Mutating a minibinder against a rhodanese domain protein

The target was a rhodanese domain-containing protein from Chloroflexota, possibly just one domain of it: MYTNISPTWLSYLIANSKHFILVDIRDDIDRNINYIKSSYHIKASEITKELKQLTSCKKTKIIIYDSCNDHSPIAATILLKTGYHNISILEGGLKQWLSEQYPVETNTK

The starting design was an 82-residue minibinder: GLSETMEEAADRVYEKLDTPDQQPAIAALYEKARELGEPGKTYLRRAGRYVKKKYGDTKRARKFLRLVEQMIEFLKEELAAQ

In silico complex, binder last:
């Protein structure tokens, strides 16, 4: 079963360089506007194929996020069925991350 | 150097939640638990109980308890990776 991770804890993990893979599963348009630092961009439709390129270890902590998590539960379930067993979803998606004023990277200038 | 008690570390996290200064407080609490190894899980559970008793059932206390749960789960992962 996948778990949820709060923005507060994810922010700690990033700031302290803990070992995990953070994945932005949104489309290119969304990714080009903003994203969470250190995240890899892997669209939901490509998640199993592209994640295998990042890690062969099925125990690796993998955290995924979407804008509002519309696709996150399905993507997480697919990854669990593929054999990854340490899957988390960013609680509230990028929307909650932004509403709690956590930092994002931007490409506007 | 100075040794911070569990209660002092927990109070500082509670005070700093949702502020820009929360990260050093969170780090101090978690890293102390990590330093303890397996007893670190009990240390974190005690921090949760302390905050709930001292501050009551508030939104901030519930956020702290949620944070401690995530710390415990992550600590389990780190200990298993040793």
């Amino acid at each position: 079963m996948y778990t949820n991770i709060s923005p507060t804890w994810l922010s700690y993990l990033i700031a302290n360089s803990k070992h995990f893979i953070l994945v932005d599963i949104r489309d290119d348009i969304d990714r080009n506007i903003n994203y969470i630092k250190s995240s890899y961009h892997i669209k939901a439709s490509e998640i199993t194929k592209e994640l295998k390129q990042l890690t062969s270890c099925k125990k690796t902590k993998i955290i995924i996020y979407d804008s509002c998590n519309d696709h996150s539960p399905i993507a997480a379930t697919i990854l669990l069925k593929t054999g990854y067993h340490n899957i988390s979803i960013l609680e509230g998606g990028l929307k909650q991350w932004l509403s709690e004023q956590y930092p994002v990277e931007t490409n506007t200038k | 150097g100075l040794s911070e008690t569990m209660e002092e570390a927990a109070d500082r996290v509670y005070e700093k939640l949702d502020t820009p200064d929360q990260q050093p407080a969170i780090a101090a609490l978690y890293e102390k638990a990590r330093e303890l190894g397996e007893p670190g899980k009990t240390y974190l559970r005690r921090a949760g109980r302390y905050v709930k008793k001292k501050y009551g059932d508030t939104k901030r206390a519930r956020k702290f308890l949620r944070l401690v749960e995530q710390m415990i789960e992550f600590l389990k992962e780190e200990l298993a990776a040793q």

The site centered on a target helix bearing Thr8, Trp9, Ser11, Tyr12, Leu13, Ala15 and Asn16. Around it lay Asn4, Ile5, Ser6, Lys18, Lys61, Asn86, Glu91, Glu100, Gln101 and Tyr102. The binder faced this surface with its second helix, including residues 22 to 34, and its fourth, including residues 63 to 78. Every structure and binding outcome described here was computed rather than measured.

The first step paired L67I with E77D, and predicted affinity was about the same. In the fourth helix, the binder's residue 67 traded contact with the target's Trp9 for Thr8. The shorter Asp77 kept a hydrogen bond to the target's Asn86 but lost the salt bridge to Lys61. Neither mutation was kept.

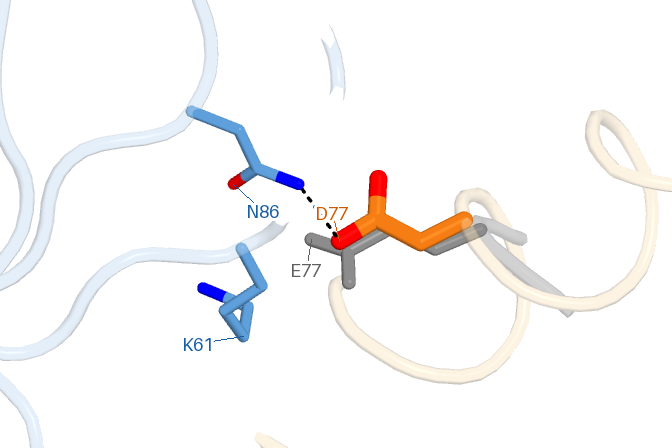
E77D beside the target's Lys61 and Asn86, with the old side chain in gray, the new one in orange and target residues in blue. Only one of the repeated predictions is pictured each time, with dashes for its possible hydrogen bonds; the text goes by what most predictions agree on, which may be fewer bonds.

Next came Q70R, whose predicted binding was far weaker than that of the starting design. The binder's Gln70 had hydrogen-bonded to both the backbone and side chain of the target's Ser6 while resting against Trp9. The variant could not be placed reliably on the target. Arginine's length and positive charge may both suit that spot poorly.

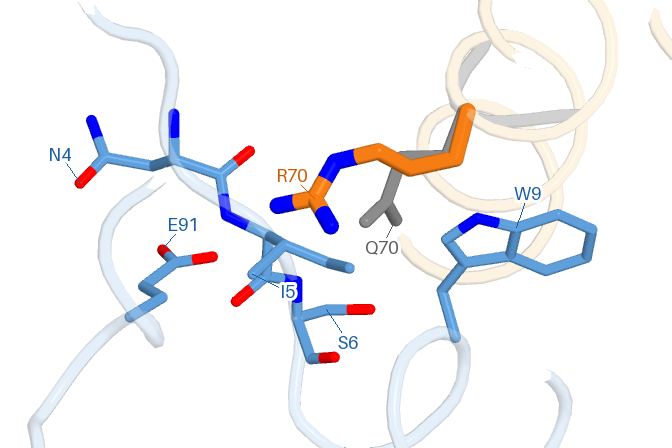
Q70R laid onto the earlier design's pose, with the target's Asn4, Ile5, Ser6, Trp9 and Glu91.

With A27I, computed affinity fell sharply. The binder's Ala27, in the second helix, had only grazed the target's Tyr12 and Asn16. Isoleucine gave no trustworthy model of the complex, suggesting little room for a larger side chain.

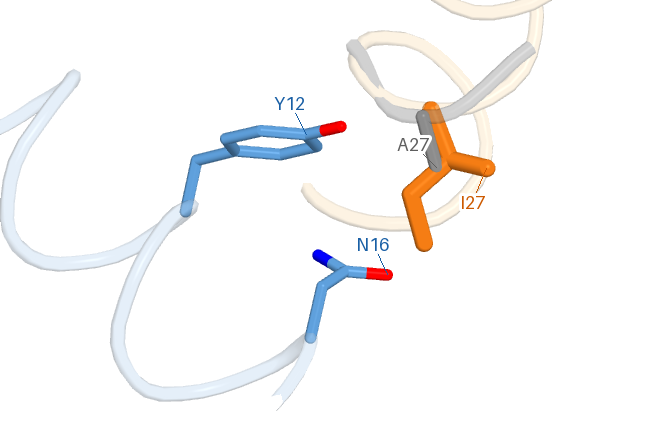
A27I near the target's Tyr12 and Asn16.

Carrying A27L and R34F, the binder was predicted to fall far short of the starting design. Leu27 lay against the target's Tyr12, but the binder's Gln23 lost its packing against that ring and Glu31 lost its hydrogen bond to it. Phe34 removed a positive charge near the target's Lys18 without finding a partner. Crowding at position 27 would fit the previous step, though either mutation could have contributed.

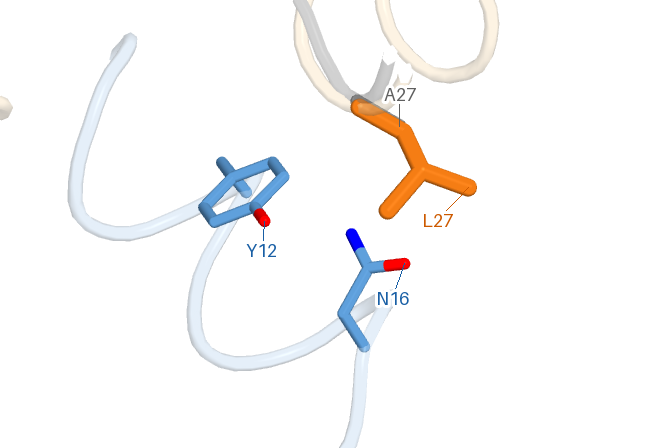
A27L near the target's Tyr12 and Asn16.

The R66H variant gained predicted affinity. The binder's Arg66 had formed a salt bridge with the target's Glu91 and a hydrogen bond to the backbone of Asn4. His66 instead hydrogen-bonded to Glu91 and lay against it. A compact ring has less flexibility to lose on binding, which may have offset the missing salt bridge. This became the best design so far.

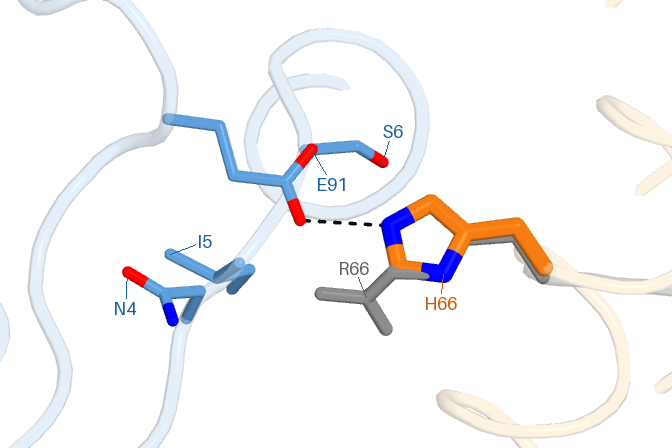
R66H with the target's Asn4, Ile5, Ser6 and Glu91.

After Q22T and Q23H, the modelled interface was much less stable. Near the start of the binder's second helix, Thr22 lost the hydrogen bond to the target's Tyr102. His23 still met the target's Tyr12 but no longer bonded to Ser11. In the other helix, the binder's Lys63 and His66 came away from the target's Glu100 and Glu91, so the disruption apparently spread across the site.

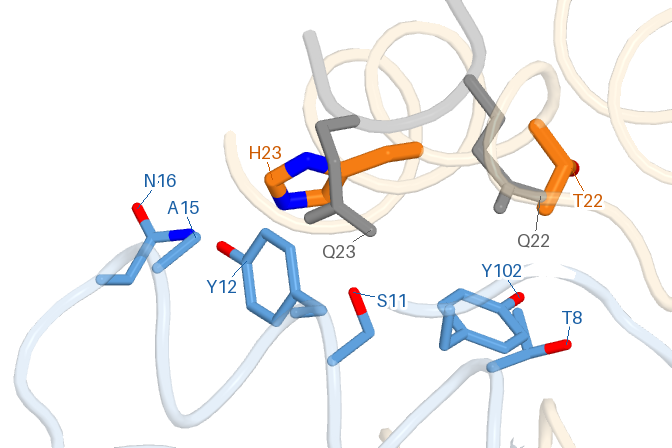
Q22T and Q23H with the target's Thr8, Ser11, Tyr12, Ala15, Asn16 and Tyr102.

The following step combined Q23S and E77N, and predicted affinity worsened greatly. The binder's Ser23 found a hydrogen bond to the target's Asn16 but gave up Ser11 and Tyr12. Neutral Asn77 could not keep the salt bridge to the target's Lys61, and the binder's Glu78 also parted from Lys18. With both helices altered, the loss could not be pinned on one mutation.

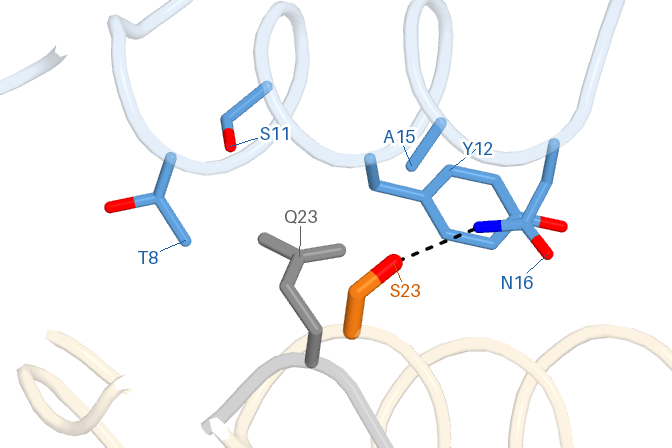
Q23S with the target's Thr8, Ser11, Tyr12, Ala15 and Asn16.

For Y30N with K63R, computed binding was far weaker than that of the best design so far. The binder's Tyr30 had spanned the target's Trp9 and Tyr12, whereas Asn30 reached only Tyr12, with a hydrogen bond. Neighboring Glu31 lost its links to the target's Tyr12 and Lys18. Arg63 bonded to the target's Thr8 in place of Glu100. Removing a broad ring from an aromatic patch seems costly, but was not tested alone.

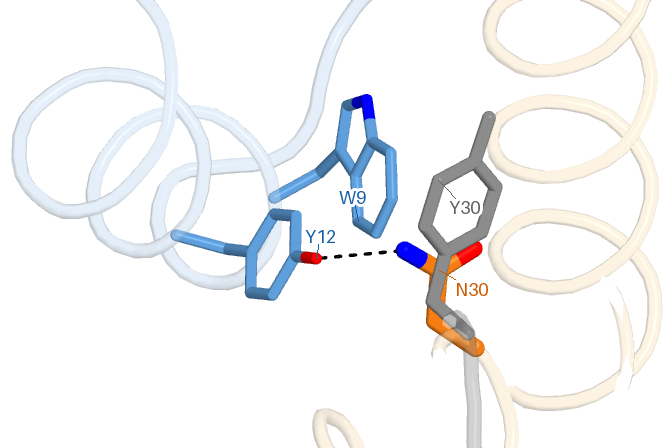
Y30N beside the target's Trp9 and Tyr12.

Q23S by itself lowered predicted affinity. Where the binder's glutamine had bonded to the target's Ser11 and leaned on Tyr12, serine merely brushed Tyr12, Ala15 and Asn16, probably offering too little surface. The loss was smaller than when E77N accompanied it, suggesting that the acid at position 77 had been useful.

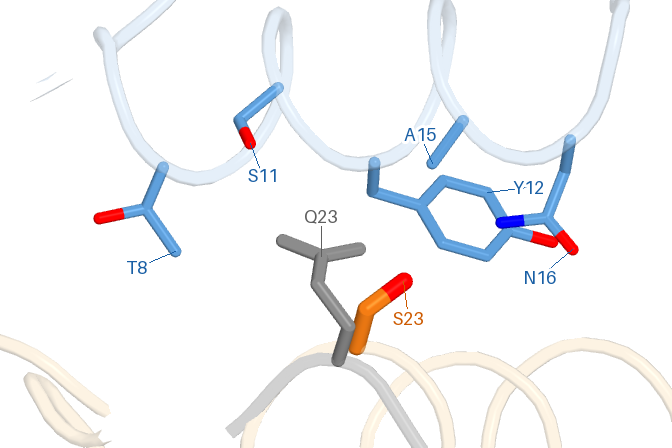
Q23S alone, with the target's Thr8, Ser11, Tyr12, Ala15 and Asn16.

With F74Y and E77P in place, the binder was expected to perform far worse than the best design so far. Its Phe74 had nestled among the target's Trp9, Leu13, Lys18 and Lys61, while Tyr74 kept only Trp9 and Leu13. The salt bridges from binder positions 77 and 78 both disappeared. Proline also lacks the backbone hydrogen a helix needs, so tyrosine cannot take all the blame.

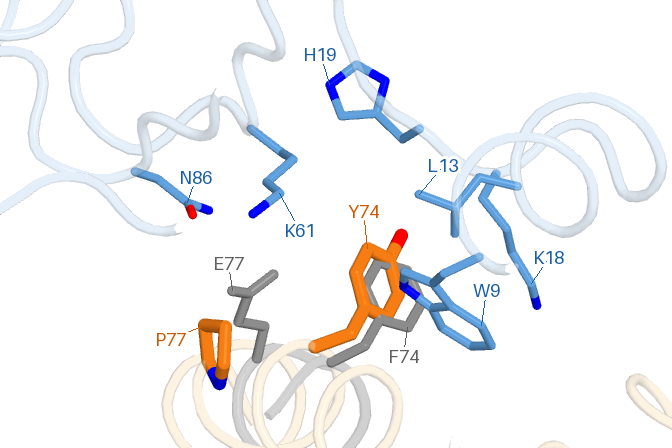
F74Y and E77P with the target's Trp9, Leu13, Lys18, His19, Lys61 and Asn86.

The F74E variant lost a great deal of predicted affinity. The binder's Glu74 still touched the target's Trp9 and made a salt bridge with Lys61, but it left Leu13 and Lys18. The surrounding lysines might seem to invite an acid, yet their long carbon chains, together with Trp9 and Leu13, apparently make a better home for a hydrophobic ring.

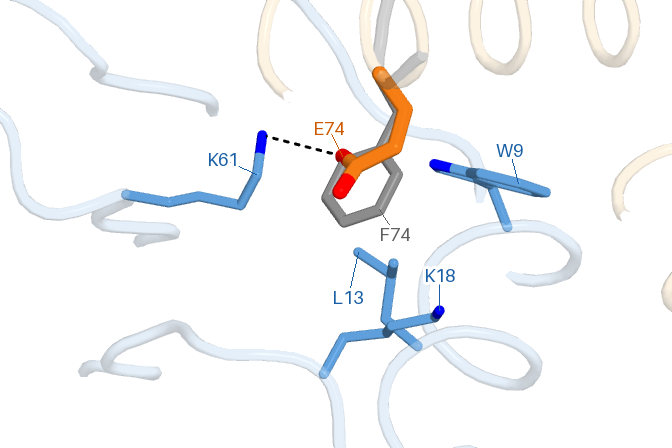
F74E among the target's Trp9, Leu13, Lys18 and Lys61.

L67H left the interface far less stable by prediction. The binder's Leu67 had rested against the target's Thr8 and Trp9, and with histidine no dependable binding arrangement emerged. Since isoleucine had been tolerated alongside E77D, this position probably prefers a nonpolar side chain to a polar ring.

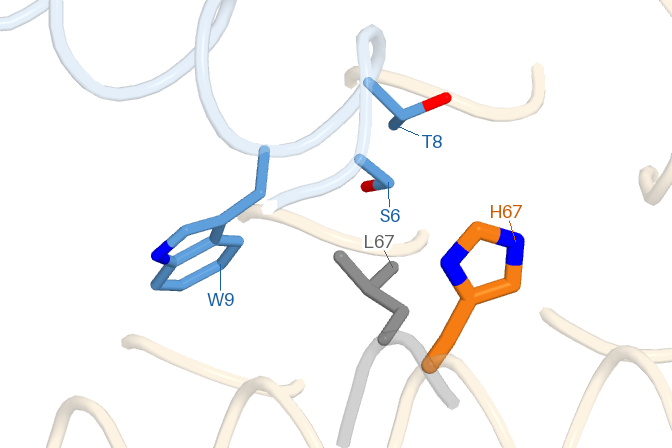
L67H near the target's Ser6, Thr8 and Trp9.

Then came H66K, and computed affinity worsened. The binder's Lys66 restored a salt bridge with the target's Glu91 but lacked histidine's close packing, and Glu78 lost its bridge to the target's Lys18. Both long, positive side chains had now trailed histidine here, so charge pairing alone did not seem to be enough.

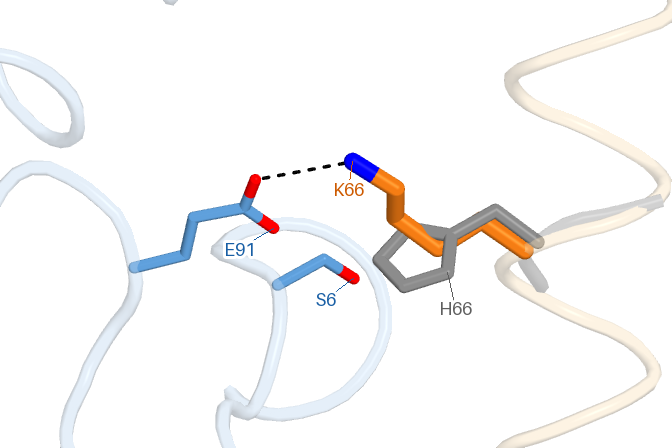
H66K near the target's Ser6 and Glu91.

The variant with K63N and Q70E was predicted to bind more strongly than the best design so far. The binder's Glu70 kept glutamine's hydrogen bonds to the target's Ser6 and its contact with Trp9, while settling more closely against Ser6. A carboxylate is a good acceptor for hydroxyl and backbone hydrogens, which could explain the gain. However, Asn63 lost the salt bridge to the target's Glu100, and His66 loosened from Glu91. Neither mutation was tested alone, and both were carried forward.

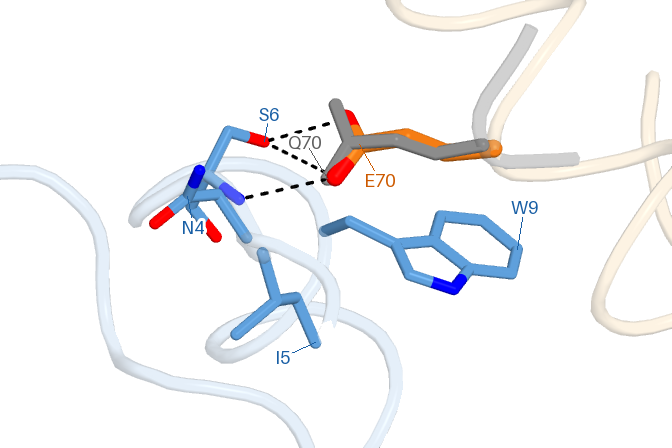
Q70E with the target's Asn4, Ile5, Ser6 and Trp9.

Q23Y together with H66R brought a steep drop in predicted affinity. The binder's Tyr23 lay against the target's Ser11 and Tyr12, exchanging a hydrogen bond to the Thr8 backbone for one to Ser11. Arg66 regained its salt bridge with the target's Glu91. Meanwhile, the binder's Asn63 stayed as it was, but Gln22 lost the target's Tyr102 and Tyr30 lost Tyr12. The bulky new ring may have displaced its neighbors, although arginine had also been the poorer choice at position 66 earlier.

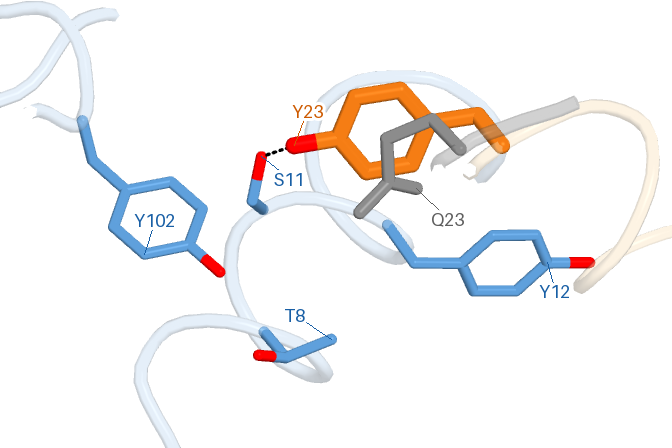
Q23Y with the target's Thr8, Ser11, Tyr12 and Tyr102.

With E78D, the binder underperformed the best design so far in the predictions. Its Glu78 had formed a salt bridge with the target's Lys18, whereas Asp78 made no lasting contact. The charge was unchanged, so the likely problem was a side chain one carbon too short.

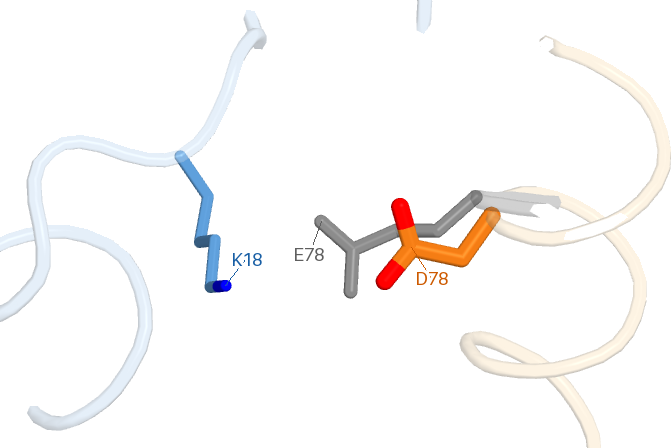
E78D beside the target's Lys18.

The Q22N and Q23T variant gained computed affinity. The binder's Asn22 preserved the hydrogen bond to the target's Tyr102. Thr23 left the target's Thr8 and Ser11 but fitted against Tyr12 and Ala15, perhaps using the methyl group that serine lacks. The binder's Pro20 now met the target's Gln101 and Tyr102, and its Ile26 reached Trp9, suggesting that the shorter pair let the helix sit closer. Both mutations joined the best design so far.

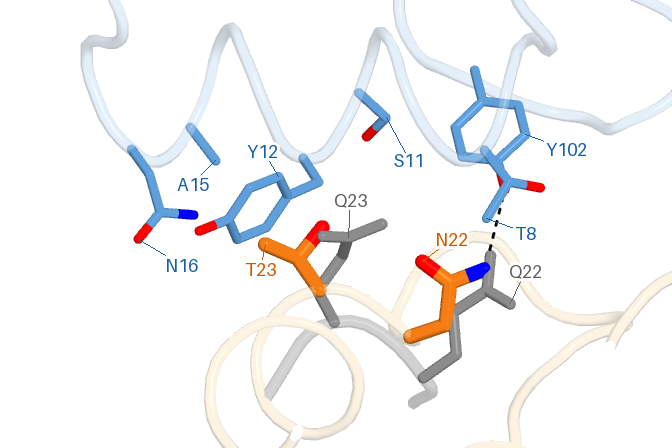
Q22N and Q23T with the target's Thr8, Ser11, Tyr12, Ala15, Asn16 and Tyr102.

After K53R, the interface was predicted to be about as stable as before. This position lies in the binder's third helix, and neither lysine nor arginine made sustained contact with the target. The mutation was not kept.

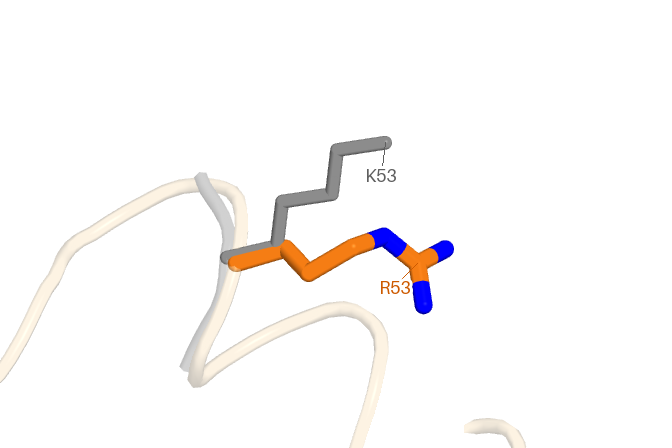
K53R, with no target residue close enough to be drawn.

Another step combined L67R and F74K, and predicted affinity worsened greatly. The binder's Leu67 and Phe74 had both lain against the target's Trp9, and the variant yielded no convincing complex. Two hydrophobic side chains had become positive ones, with Lys74 likely facing the target's own Lys18 and Lys61.

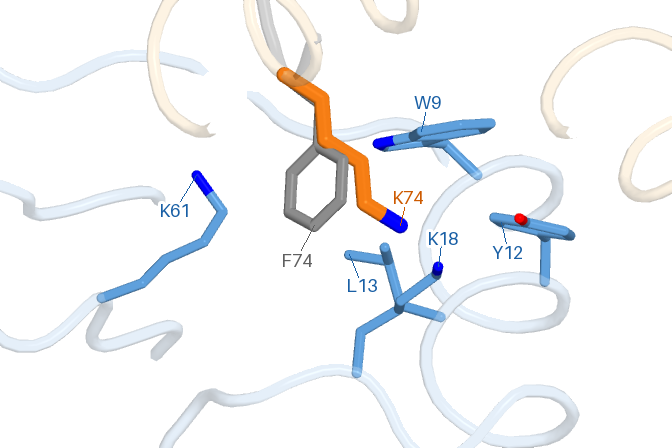
F74K laid onto the earlier design's pose, with the target's Trp9, Tyr12, Leu13, Lys18 and Lys61.

The best design overall carried Q22N, Q23T, K63N, R66H and Q70E. Its interface was modelled with confidence, and it was predicted to bind far better than the starting design.

Its sequence was: GLSETMEEAADRVYEKLDTPDNTPAIAALYEKARELGEPGKTYLRRAGRYVKKKYGDTKRARNFLHLVEEMIEFLKEELAAQ

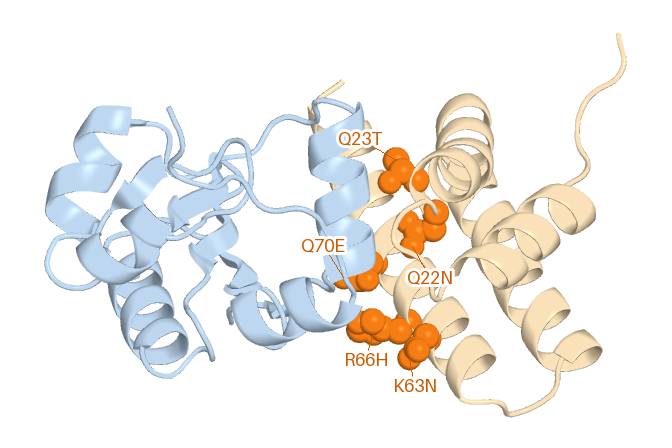
The final complex, with the target in pale blue, the binder in pale orange and side chains that differ from the start as orange spheres.

The predictions favored a binder that covered the target's Trp9 and Tyr12 with hydrophobic side chains. The binder's Ile26 and Tyr30 touched both rings, Leu67 and Met71 lay against Trp9, and Phe74 filled the space from Trp9 and Leu13 to the lysines. Position 27 did best as a small alanine.

Around that core, the predictions favored polar residues of the right length. The binder's Glu70 hydrogen-bonded to the target's Ser6, Glu31 engaged Tyr12 and Lys18, and Glu77 and Glu78 reached Lys61 and Lys18. Asn22 and Thr23, as a pair, suited the target's Tyr102, Tyr12 and Ala15. Histidine was preferred at binder position 66, though its contact with the target's Glu91 did not persist, and position 63 did not need its salt bridge.

The predictions argued against extra bulk at binder position 27, polar or charged replacements at 67 and 74, arginine at 70, serine at 23 and a shorter acid at 78. Rings at 23, asparagine at 30 and loss of the acid at 77 also fared badly, though only in combination with other mutations. Above all, they did not favor giving up close packing to gain a salt bridge.